# Fitting a minibinder to a Planktomarina integrase

Let's begin with the surface our binder covers. It spreads across several helices and loops of a site-specific integrase from Planktomarina, and it is rich in lysine, arginine, histidine and tyrosine.

Here is the target, which may be one domain of the full protein: MTNITNFLNKHAAYIWDTTDLHHKESTAKLKVFLDFGDNADKRLDEISGADILDFCRWLKETRGISDNTINHYRSALSKFFNYVKDYLDLPKIPNIKFVKVKNQRVRFYSRSEVKQIREYLAGHKHAWLLPMFNIGMNTGMRLSEILRVRQKDVVFINDVRHVRLTHTKNGDRRNVPLSDDAFNAFEALNWNAEAMFVEGAHYYAWKNIRLNICDGDKSAVFHCTRHTAATVMANEMNINHLLIGAMLGHKDPSSTMKYVHTNPNTMGAIAARLADIINS

And here is our 64-residue starting minibinder: MRFFDDDDQPVDLDLNDPRERHIYELALRVFPDLSADDFVFMSRSEFEFFEAFLKRKFGDEFDR

The predicted pose of the binder on its target:
């Protein structure tokens, strides 16, 4: 039986073909697995489910890698060993059980944090950051979506302003309703956030936000504006999760459900505070 | 780096992945005061936006 390194080197192009945009990433993940322990020296039929479990524990406990990222390693290993099974007609392959990321921590901003972030961004040298934050908080839109919006994308549906989003990767076309606050934030960006955007400025701004406002929480990023909007709608406003998913552009209903089940701390009753935060 | 549908799952740079380490090292040349924890991506489009930025900055070196 050919050892796992020799097989990988000979077959990688067939396992993850060039139409799979992730083939380089998957091959690299297999090489990380081979560098762990004595896995590189084993035959294809010597790799056990225990070897994979030990590797995944090492990724988590020693390297601090998230469960979601470890599932990406499991996916690469699963595809590799399924290919091995079919190619060599093997009777069994290692058992690879994905960890359900059931309570994946969804970081959202508290009312106090939102107020402090707005105060910080209001004094920031990059004046476009505050309107960007306000759009994220009021619409749940992704950063890349906000950057592409133009005034021509505004439409009226039942006398309510919406932004028509027509270009997305991983997303569908959708209409995002605009409150007056969201509309005013887009006006502050002259309906062309992309023209004002300075590459990397938001990474530095959010490093300062994490350190000075969010107690060093490494998960506090711009995208948490979207998490905050979704969490408030789901847990404090009791909005139908299908409607939330439609507003956020979720294709998979389970993506919306993570906000319903992962936000026990909003039980501190923040619903009245959303109106106060938005109007401050 | 694998992103799932709907893209609300955080994805970290894995410095033991040679490609992601290369991306991180290029990112540090532009943002020397940041660390791996500052580069968290919530969607494929966000990661592709970041990659496009690095590609514009470094050209062929990005592809190595």
């Amino acid at each position: 039986m050919t050892n796992i390194t020799n097989f990988l080197n000979k077959h990688a192009a067939y396992i993850w073909d060039t139409t799979d945009l992730h083939h380089k990433e998957s091959t690299a993940k297999l090489k990380v697995f081979l560098d762990f322990g004595d896995n590189a020296d084993k035959r294809l039929d010597e790799i056990s489910g225990a070897d994979i479990l030990d590797f995944c524990r090492w990724l988590k406990e020693t390297r601090g890698i998230s469960d979601n990222t470890i599932n990406h390693y499991r996916s690469a290993l699963s595809k590799f060993f399924n290919y091995v099974k079919d190619y060599l007609d093997l009777p069994k392959i290692p058992n690879i059980k994905f960890v359900k990321v059931k309570n994946q921590r969804v970081r959202f901003y508290s009312r106090s944090e939102v107020k402090q972030i707005r105060e910080y961004l209001a004094g920031h040298k990059h004046a476009w950051l505050l309107p960007m934050f306000n759009i994220g908080m009021n619409t749940g839109m992704r950063l890349s979506e906000i950057l592409r919006v133009r005034q021509k994308d505004v439409v009226f549906i039942n006398d309510v302003r919406h932004v028509r989003l027509t270009h997305t990767k991983n997303g569908d076309r959708r209409n995002v309703p605009l409150s007056d606050d969201a509309f005013n934030a887009f006006e502050a960006l002259n309906w062309n956030a992309e023209a004002m955007f300075v590459e990397g400025a938001h990474y530095y701004a959010w490093k300062n936000i994490r350190l000075n406002i969010c107690d060093g929480d490494k998960s506090a990023v711009f995208h948490c504006t979207r998490h905050t909007a979704a969490t408030v709608m789901a847990n404090e406003m009791n909005i139908n999760h299908l409607l939330i998913g439609a507003m956020l552009g979720h294709k998979d209903p389970s993506s919306t459900m993570k906000y319903v089940h992962t936000n026990p701390n909003t039980m501190g009753a923040i619903a009245a505070r959303l109106a106060d935060i938005i109007n401050s | 780096m694998r992103f799932f549908d709907d893209d609300d799952q955080p994805v970290d740079l894995d410095l033991n992945d040679p490609r992601e380490r290369h991306i991180y090292e290029l990112a540090l040349r532009v943002f020397p005061d940041l660390s791996a924890d500052d580069f968290v991506f919530m969607s494929r489009s966000e990661f592709e936006f970041f990659e496009a930025f690095l590609k514009r900055k470094f050209g062929d070196e990005f592809d190595r």

Every structure and every change in binding here comes from computation, with nothing measured. In each round, a script makes replacements in the template, the highest-ranked design so far. When I say "position", I always mean the binder.

## Round 1: M to L at position 1

Binder M1 sits at the tip of the chain, with no lasting hold on the target. With leucine there, predicted binding is essentially unchanged. The pose shifts, but leucine finds no steady partner either, which probably explains the tie. We keep methionine.

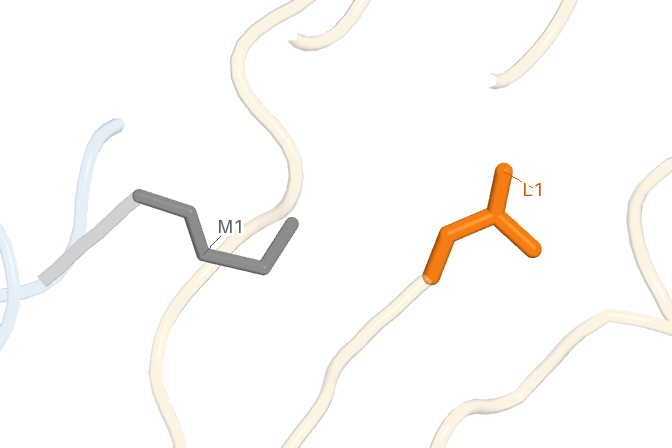
M to L at position 1, with the old side chain overlaid in gray and the new one in orange; target residues, blue in close-ups, are too distant to appear. These views use one predicted model apiece and draw its polar contacts as dashes; a bond that most other predictions lack is treated as absent in the text.

## Round 2: D to A at position 14, N to D at position 16

Both replacements fall in one loop. Binder D14 rests against target I65 and Y73 and hydrogen-bonds to that tyrosine, while binder N16 lies against target R63. The pair ranks far lower, and we drop it. No reliable pose emerges. Alanine cannot make the side-chain hydrogen bond, a plausible cost, but either replacement could be responsible.

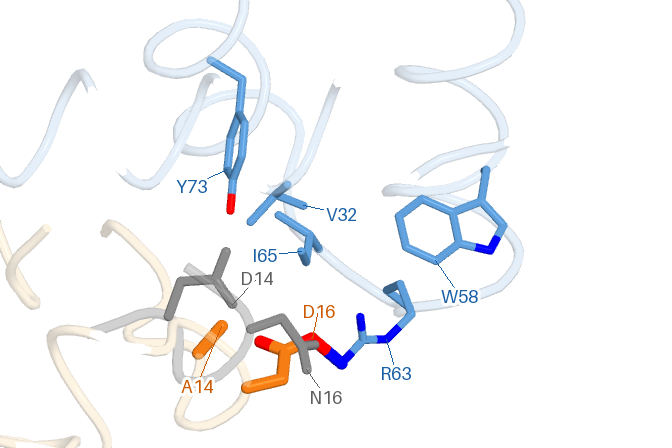
D to A at position 14 and N to D at position 16, near target R63, I65 and Y73.

## Round 3: D to H at position 14

Now the aspartate beside target I65 and Y73 changes alone. Predicted binding is greatly reduced, and the binder's placement is uncertain. Histidine can form hydrogen bonds, so polarity alone seems insufficient; its ring is larger and lacks the negative charge.

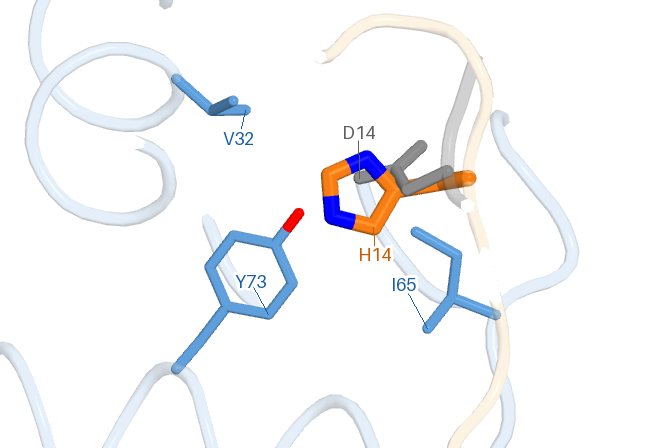
D to H at position 14, with target V32, I65 and Y73.

## Round 4: D to I at position 14

Isoleucine offers the same two target neighbours a branched, nonpolar side chain. This variant ranks far below the template, with no trustworthy pose to inspect. Hydrophobic surface apparently cannot stand in for the carboxylate.

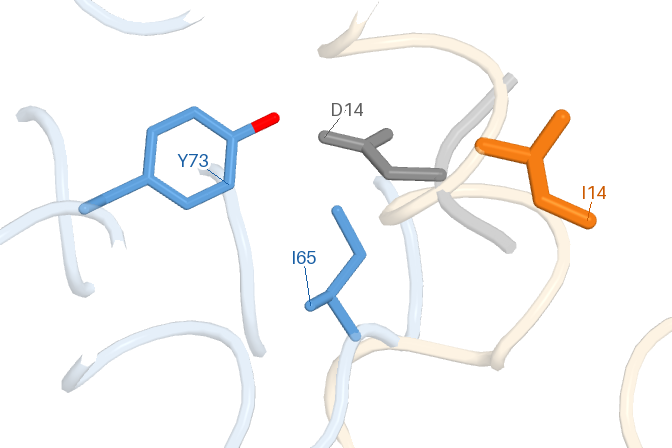
D to I at position 14, overlaid on the template's pose beside target I65 and Y73.

## Round 5: D to M at position 14

What about a flexible side chain against target I65 and Y73? Methionine is expected to reduce affinity sharply, and again the pose is unresolved. Every replacement tried here removes a short, negative hydrogen-bond acceptor, so I infer that this combination matters. Aspartate stays.

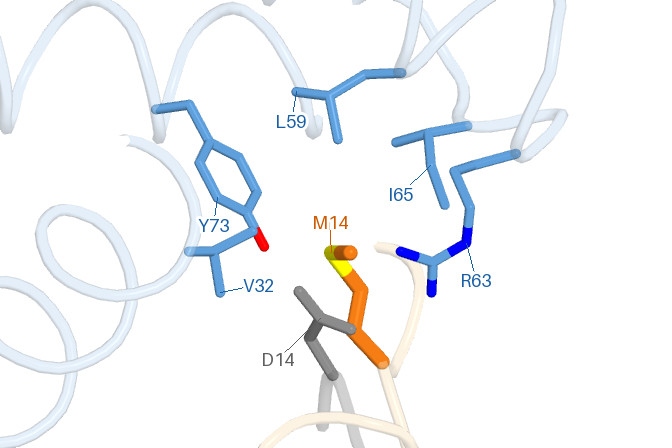
D to M at position 14, among target V32, L59, R63, I65 and Y73.

## Round 6: D to S at position 5

Binder D5, in the first strand, has no consistent target partner. Serine ranks lower and is set aside. It yields no dependable pose, and the contacts don't explain the loss, though shedding negative charge near a basic surface might contribute.

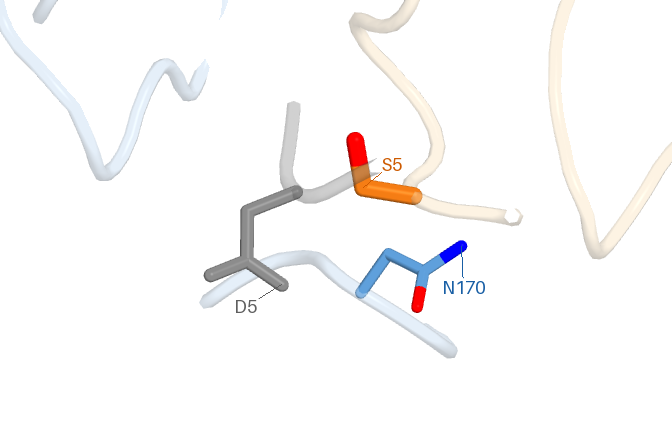
D to S at position 5, overlaid on the template's pose near target N170.

## Round 7: V to S at position 11, S to W at position 45

Binder V11, in the second strand, leans on target H72. Binder S45, in the second helix, just grazes target S144. Together the replacements greatly reduce predicted binding, and neither is kept. The complex cannot be modelled with confidence. Serine may give up useful packing, tryptophan may crowd a polar spot, or both.

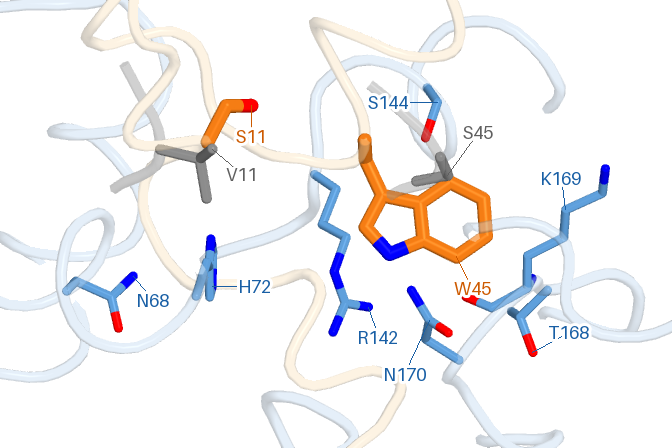
V to S at position 11 and S to W at position 45, overlaid on the template's pose near target H72, S144 and T168.

## Round 8: D to E at position 12

Binder D12, also in the second strand, brushes target S66 and T69. Lengthening it by one carbon leaves predicted binding about the same. Glutamate keeps the charge and makes no steady contact, so little seems to be at stake. The starting design remains our template.

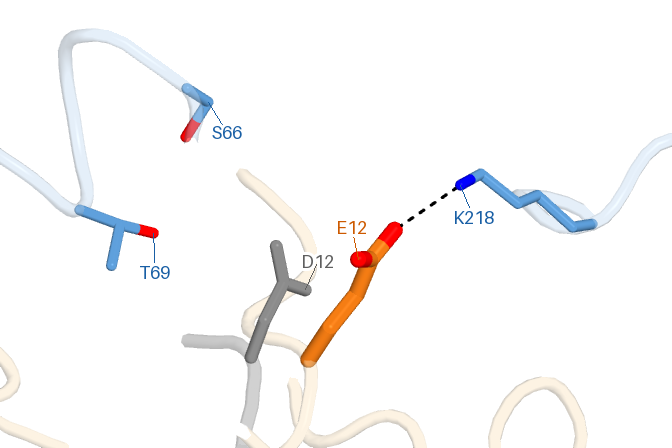
D to E at position 12, with target S66, T69 and K218.

## Round 9: D to I at position 17, D to G at position 33

Here two loop aspartates change. Binder D17 forms a salt bridge with target K29, and binder D33 hydrogen-bonds through its backbone to target K207. This design ranks far higher and becomes the template.

Isoleucine settles against target A28 and K29, a reminder that lysine has a hydrocarbon stem as well as a charge. Glycine keeps the backbone bond, and neighbouring binder P32 gains one to target Y204. Nonpolar packing and a more pliable loop could each help; we cannot divide the credit.

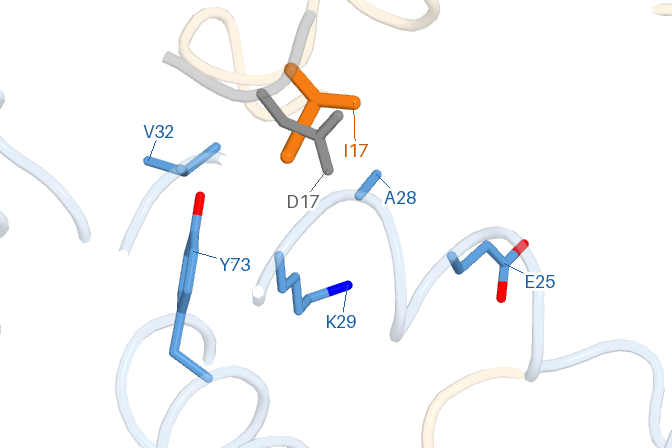
D to I at position 17, near target A28, K29 and V32.

## Round 10: S to E at position 45

In this template, binder S45 hydrogen-bonds to target S144. Predicted binding is improved with glutamate, and we carry it forward. The new side chain bonds to both S144 and T168 of the target. Its longer reach and two accepting oxygens probably let it span these hydroxyl-bearing residues.

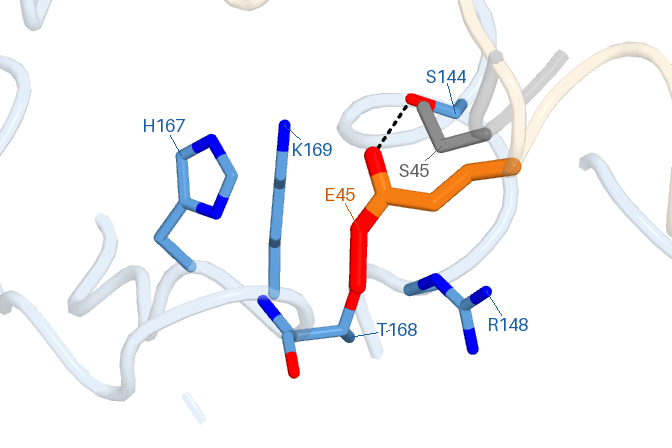
S to E at position 45, beside target S144, R148 and T168.

## Round 11: I to D at position 17, E to A at position 45

Binder I17 lies against target A28 and K29, while binder E45 bonds to target S144 and T168. The double replacement ranks lower, so the template stands. In a shifted pose, aspartate has no stable partner, alanine only skims target S144, and binder D14 loses target Y73. That fits useful roles for both outgoing residues without isolating either.

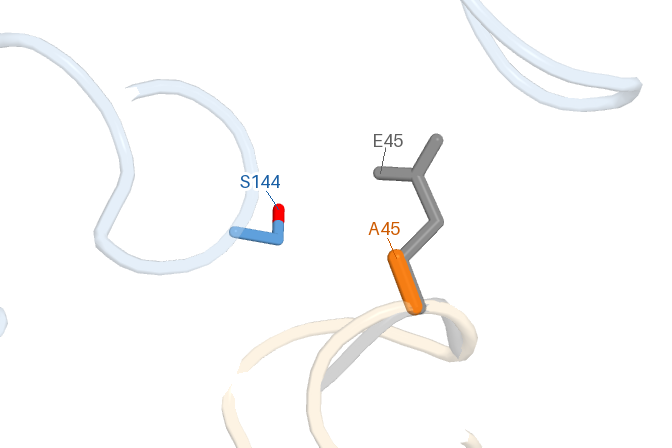
E to A at position 45 near target S144, with the template overlaid on the new pose.

## Round 12: D to E at position 38

Binder D38, in a loop, sits against target K207 and makes salt bridges to both K207 and R210. One extra carbon is expected to reduce affinity severely. The binder moves, both bridges go, and glutamate makes only glancing contact with target Y203, R210 and K218. The charge is the same, so its placement is the likely issue. We keep aspartate.

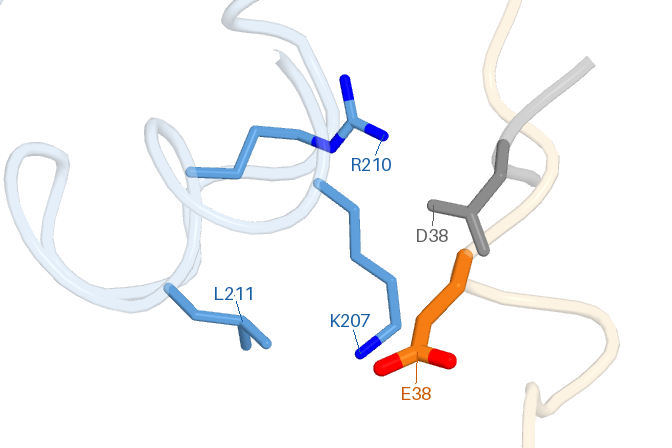
D to E at position 38, with target K207, R210 and L211.

## Round 13: R to Y at position 56

Binder R56, in the second helix, scarcely reaches target V198 in the template. Tyrosine ranks far lower and is discarded. It finds no lasting contact, the pose changes, and binder F31 and F49 lose their packing against target Y203 and E194, respectively. Arginine's own faint contact doesn't explain so large a fall.

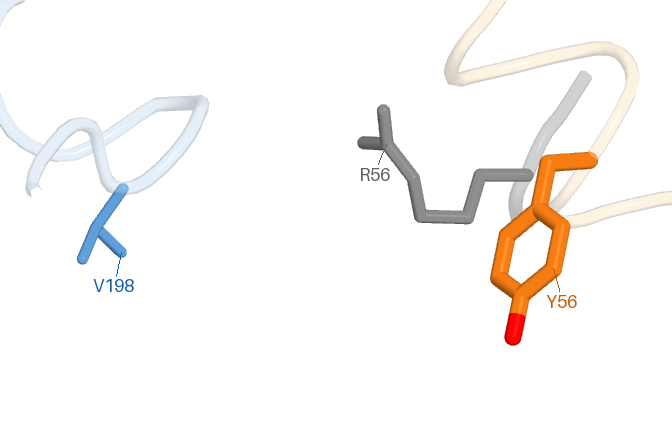
R to Y at position 56, near target V198.

## Round 14: P to Y at position 32

The backbone of binder P32 hydrogen-bonds to target Y204. With tyrosine, predicted binding is reduced. That bond survives, although contacts rearrange around the binder's first two strands. Perhaps proline's ring helps shape its loop, and it stays in the template.

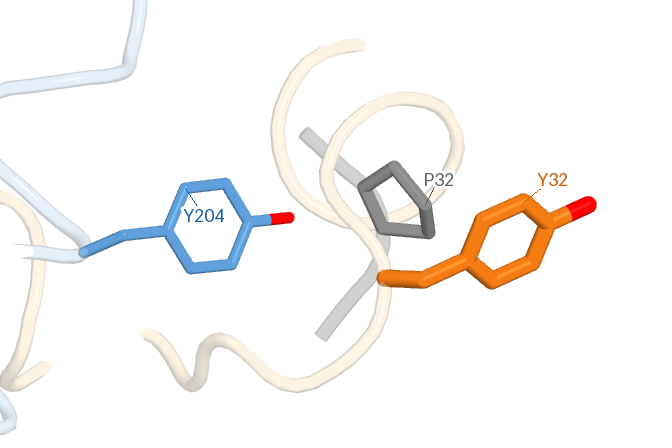
P to Y at position 32, beside target Y204.

## Round 15: D to L at position 37

Binder D37, a loop residue, lies along target K218 and pairs with its charge. Leucine ranks below the template and is not retained. It still touches the lysine in a shifted pose, but cannot form the salt bridge, which is the likely cost.

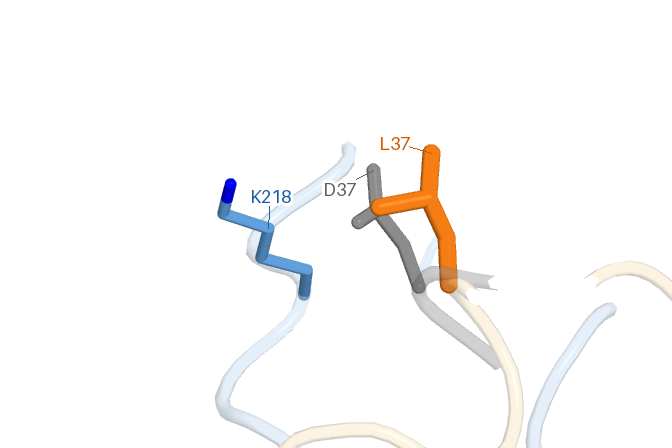
D to L at position 37, beside target K218.

## Round 16: D to N at position 38, F to I at position 39

Binder D38 bridges target K207 and R210, and binder F39, in the third strand, meets target Y203. Predicted binding is much reduced, and the template holds. The binder shifts, with isoleucine still against the tyrosine. Asparagine touches the lysine and hydrogen-bonds to the arginine, but forms no salt bridge. Losing those bridges would fit round 12, though the missing aromatic ring may also count.

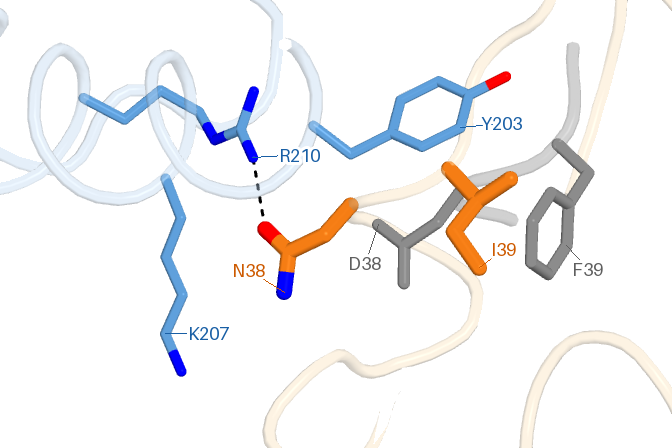
D to N at position 38 and F to I at position 39, with target Y203, K207 and R210.

## Round 17: M to D at position 42

Binder M42, in the loop before the second helix, rests on target H223. Aspartate is expected to enhance affinity, and we keep it.

In a shifted pose, it nestles among target R142, L143, F222 and H223. It hydrogen-bonds to H223 and the backbone of L143, while its own backbone bonds to R142. A compact acceptor seems to satisfy donors that methionine leaves unused. Binder D8 loses its salt bridge to target K258, as it does in several lower-ranked variants, so that loss alone is unlikely to explain their fate.

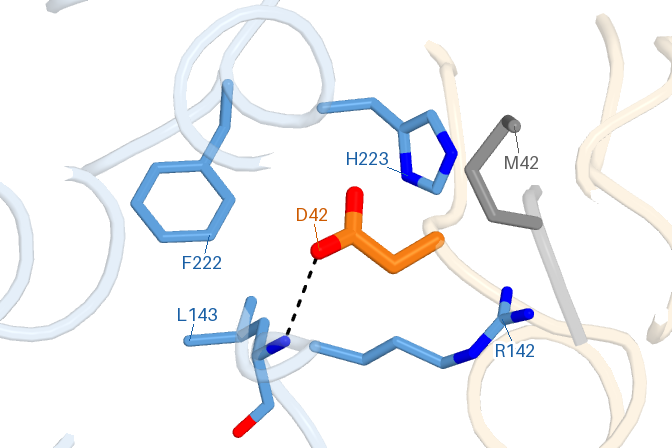
M to D at position 42, among target R142, L143, F222 and H223.

## The design with I17, G33, D42 and E45

Our highest-ranked design is this: MRFFDDDDQPVDLDLNIPRERHIYELALRVFPGLSADDFVFDSREEFEFFEAFLKRKFGDEFDR

It carries D to I at position 17, D to G at position 33, M to D at position 42 and S to E at position 45. It ranks far above the start, and its interface is predicted with confidence.

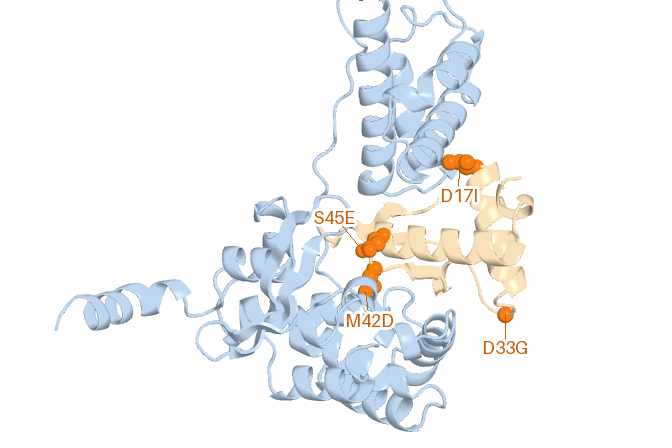
The final complex, with the target pale blue, the binder pale orange and the side chains that differ from the start as orange spheres.

So what does this target want? The predictions favor precisely placed acids. Use aspartate at position 14 for target R63 and Y73, at position 37 for target K218, at position 38 for target K207 and R210, and at position 42 for target L143 and H223. At position 45 they favor glutamate, which in the final model reaches target S144, T168 and R148. Binder D8 also bridges target R142 and R226, though no round tests it.

Nonpolar packing accompanies those charges. Binder F31, F39, F41 and F50 gather around target Y203, and binder V11 covers target H72. Isoleucine at position 17, now against target V32, and glycine at position 33 are favored as a pair, and proline is preferred to tyrosine at position 32.

Finally, the predictions argue against trading those anchoring aspartates for neutral side chains, or lengthening the one at position 38. They also favor leaving binder D5 and R56 alone, even though their contacts give little hint of why.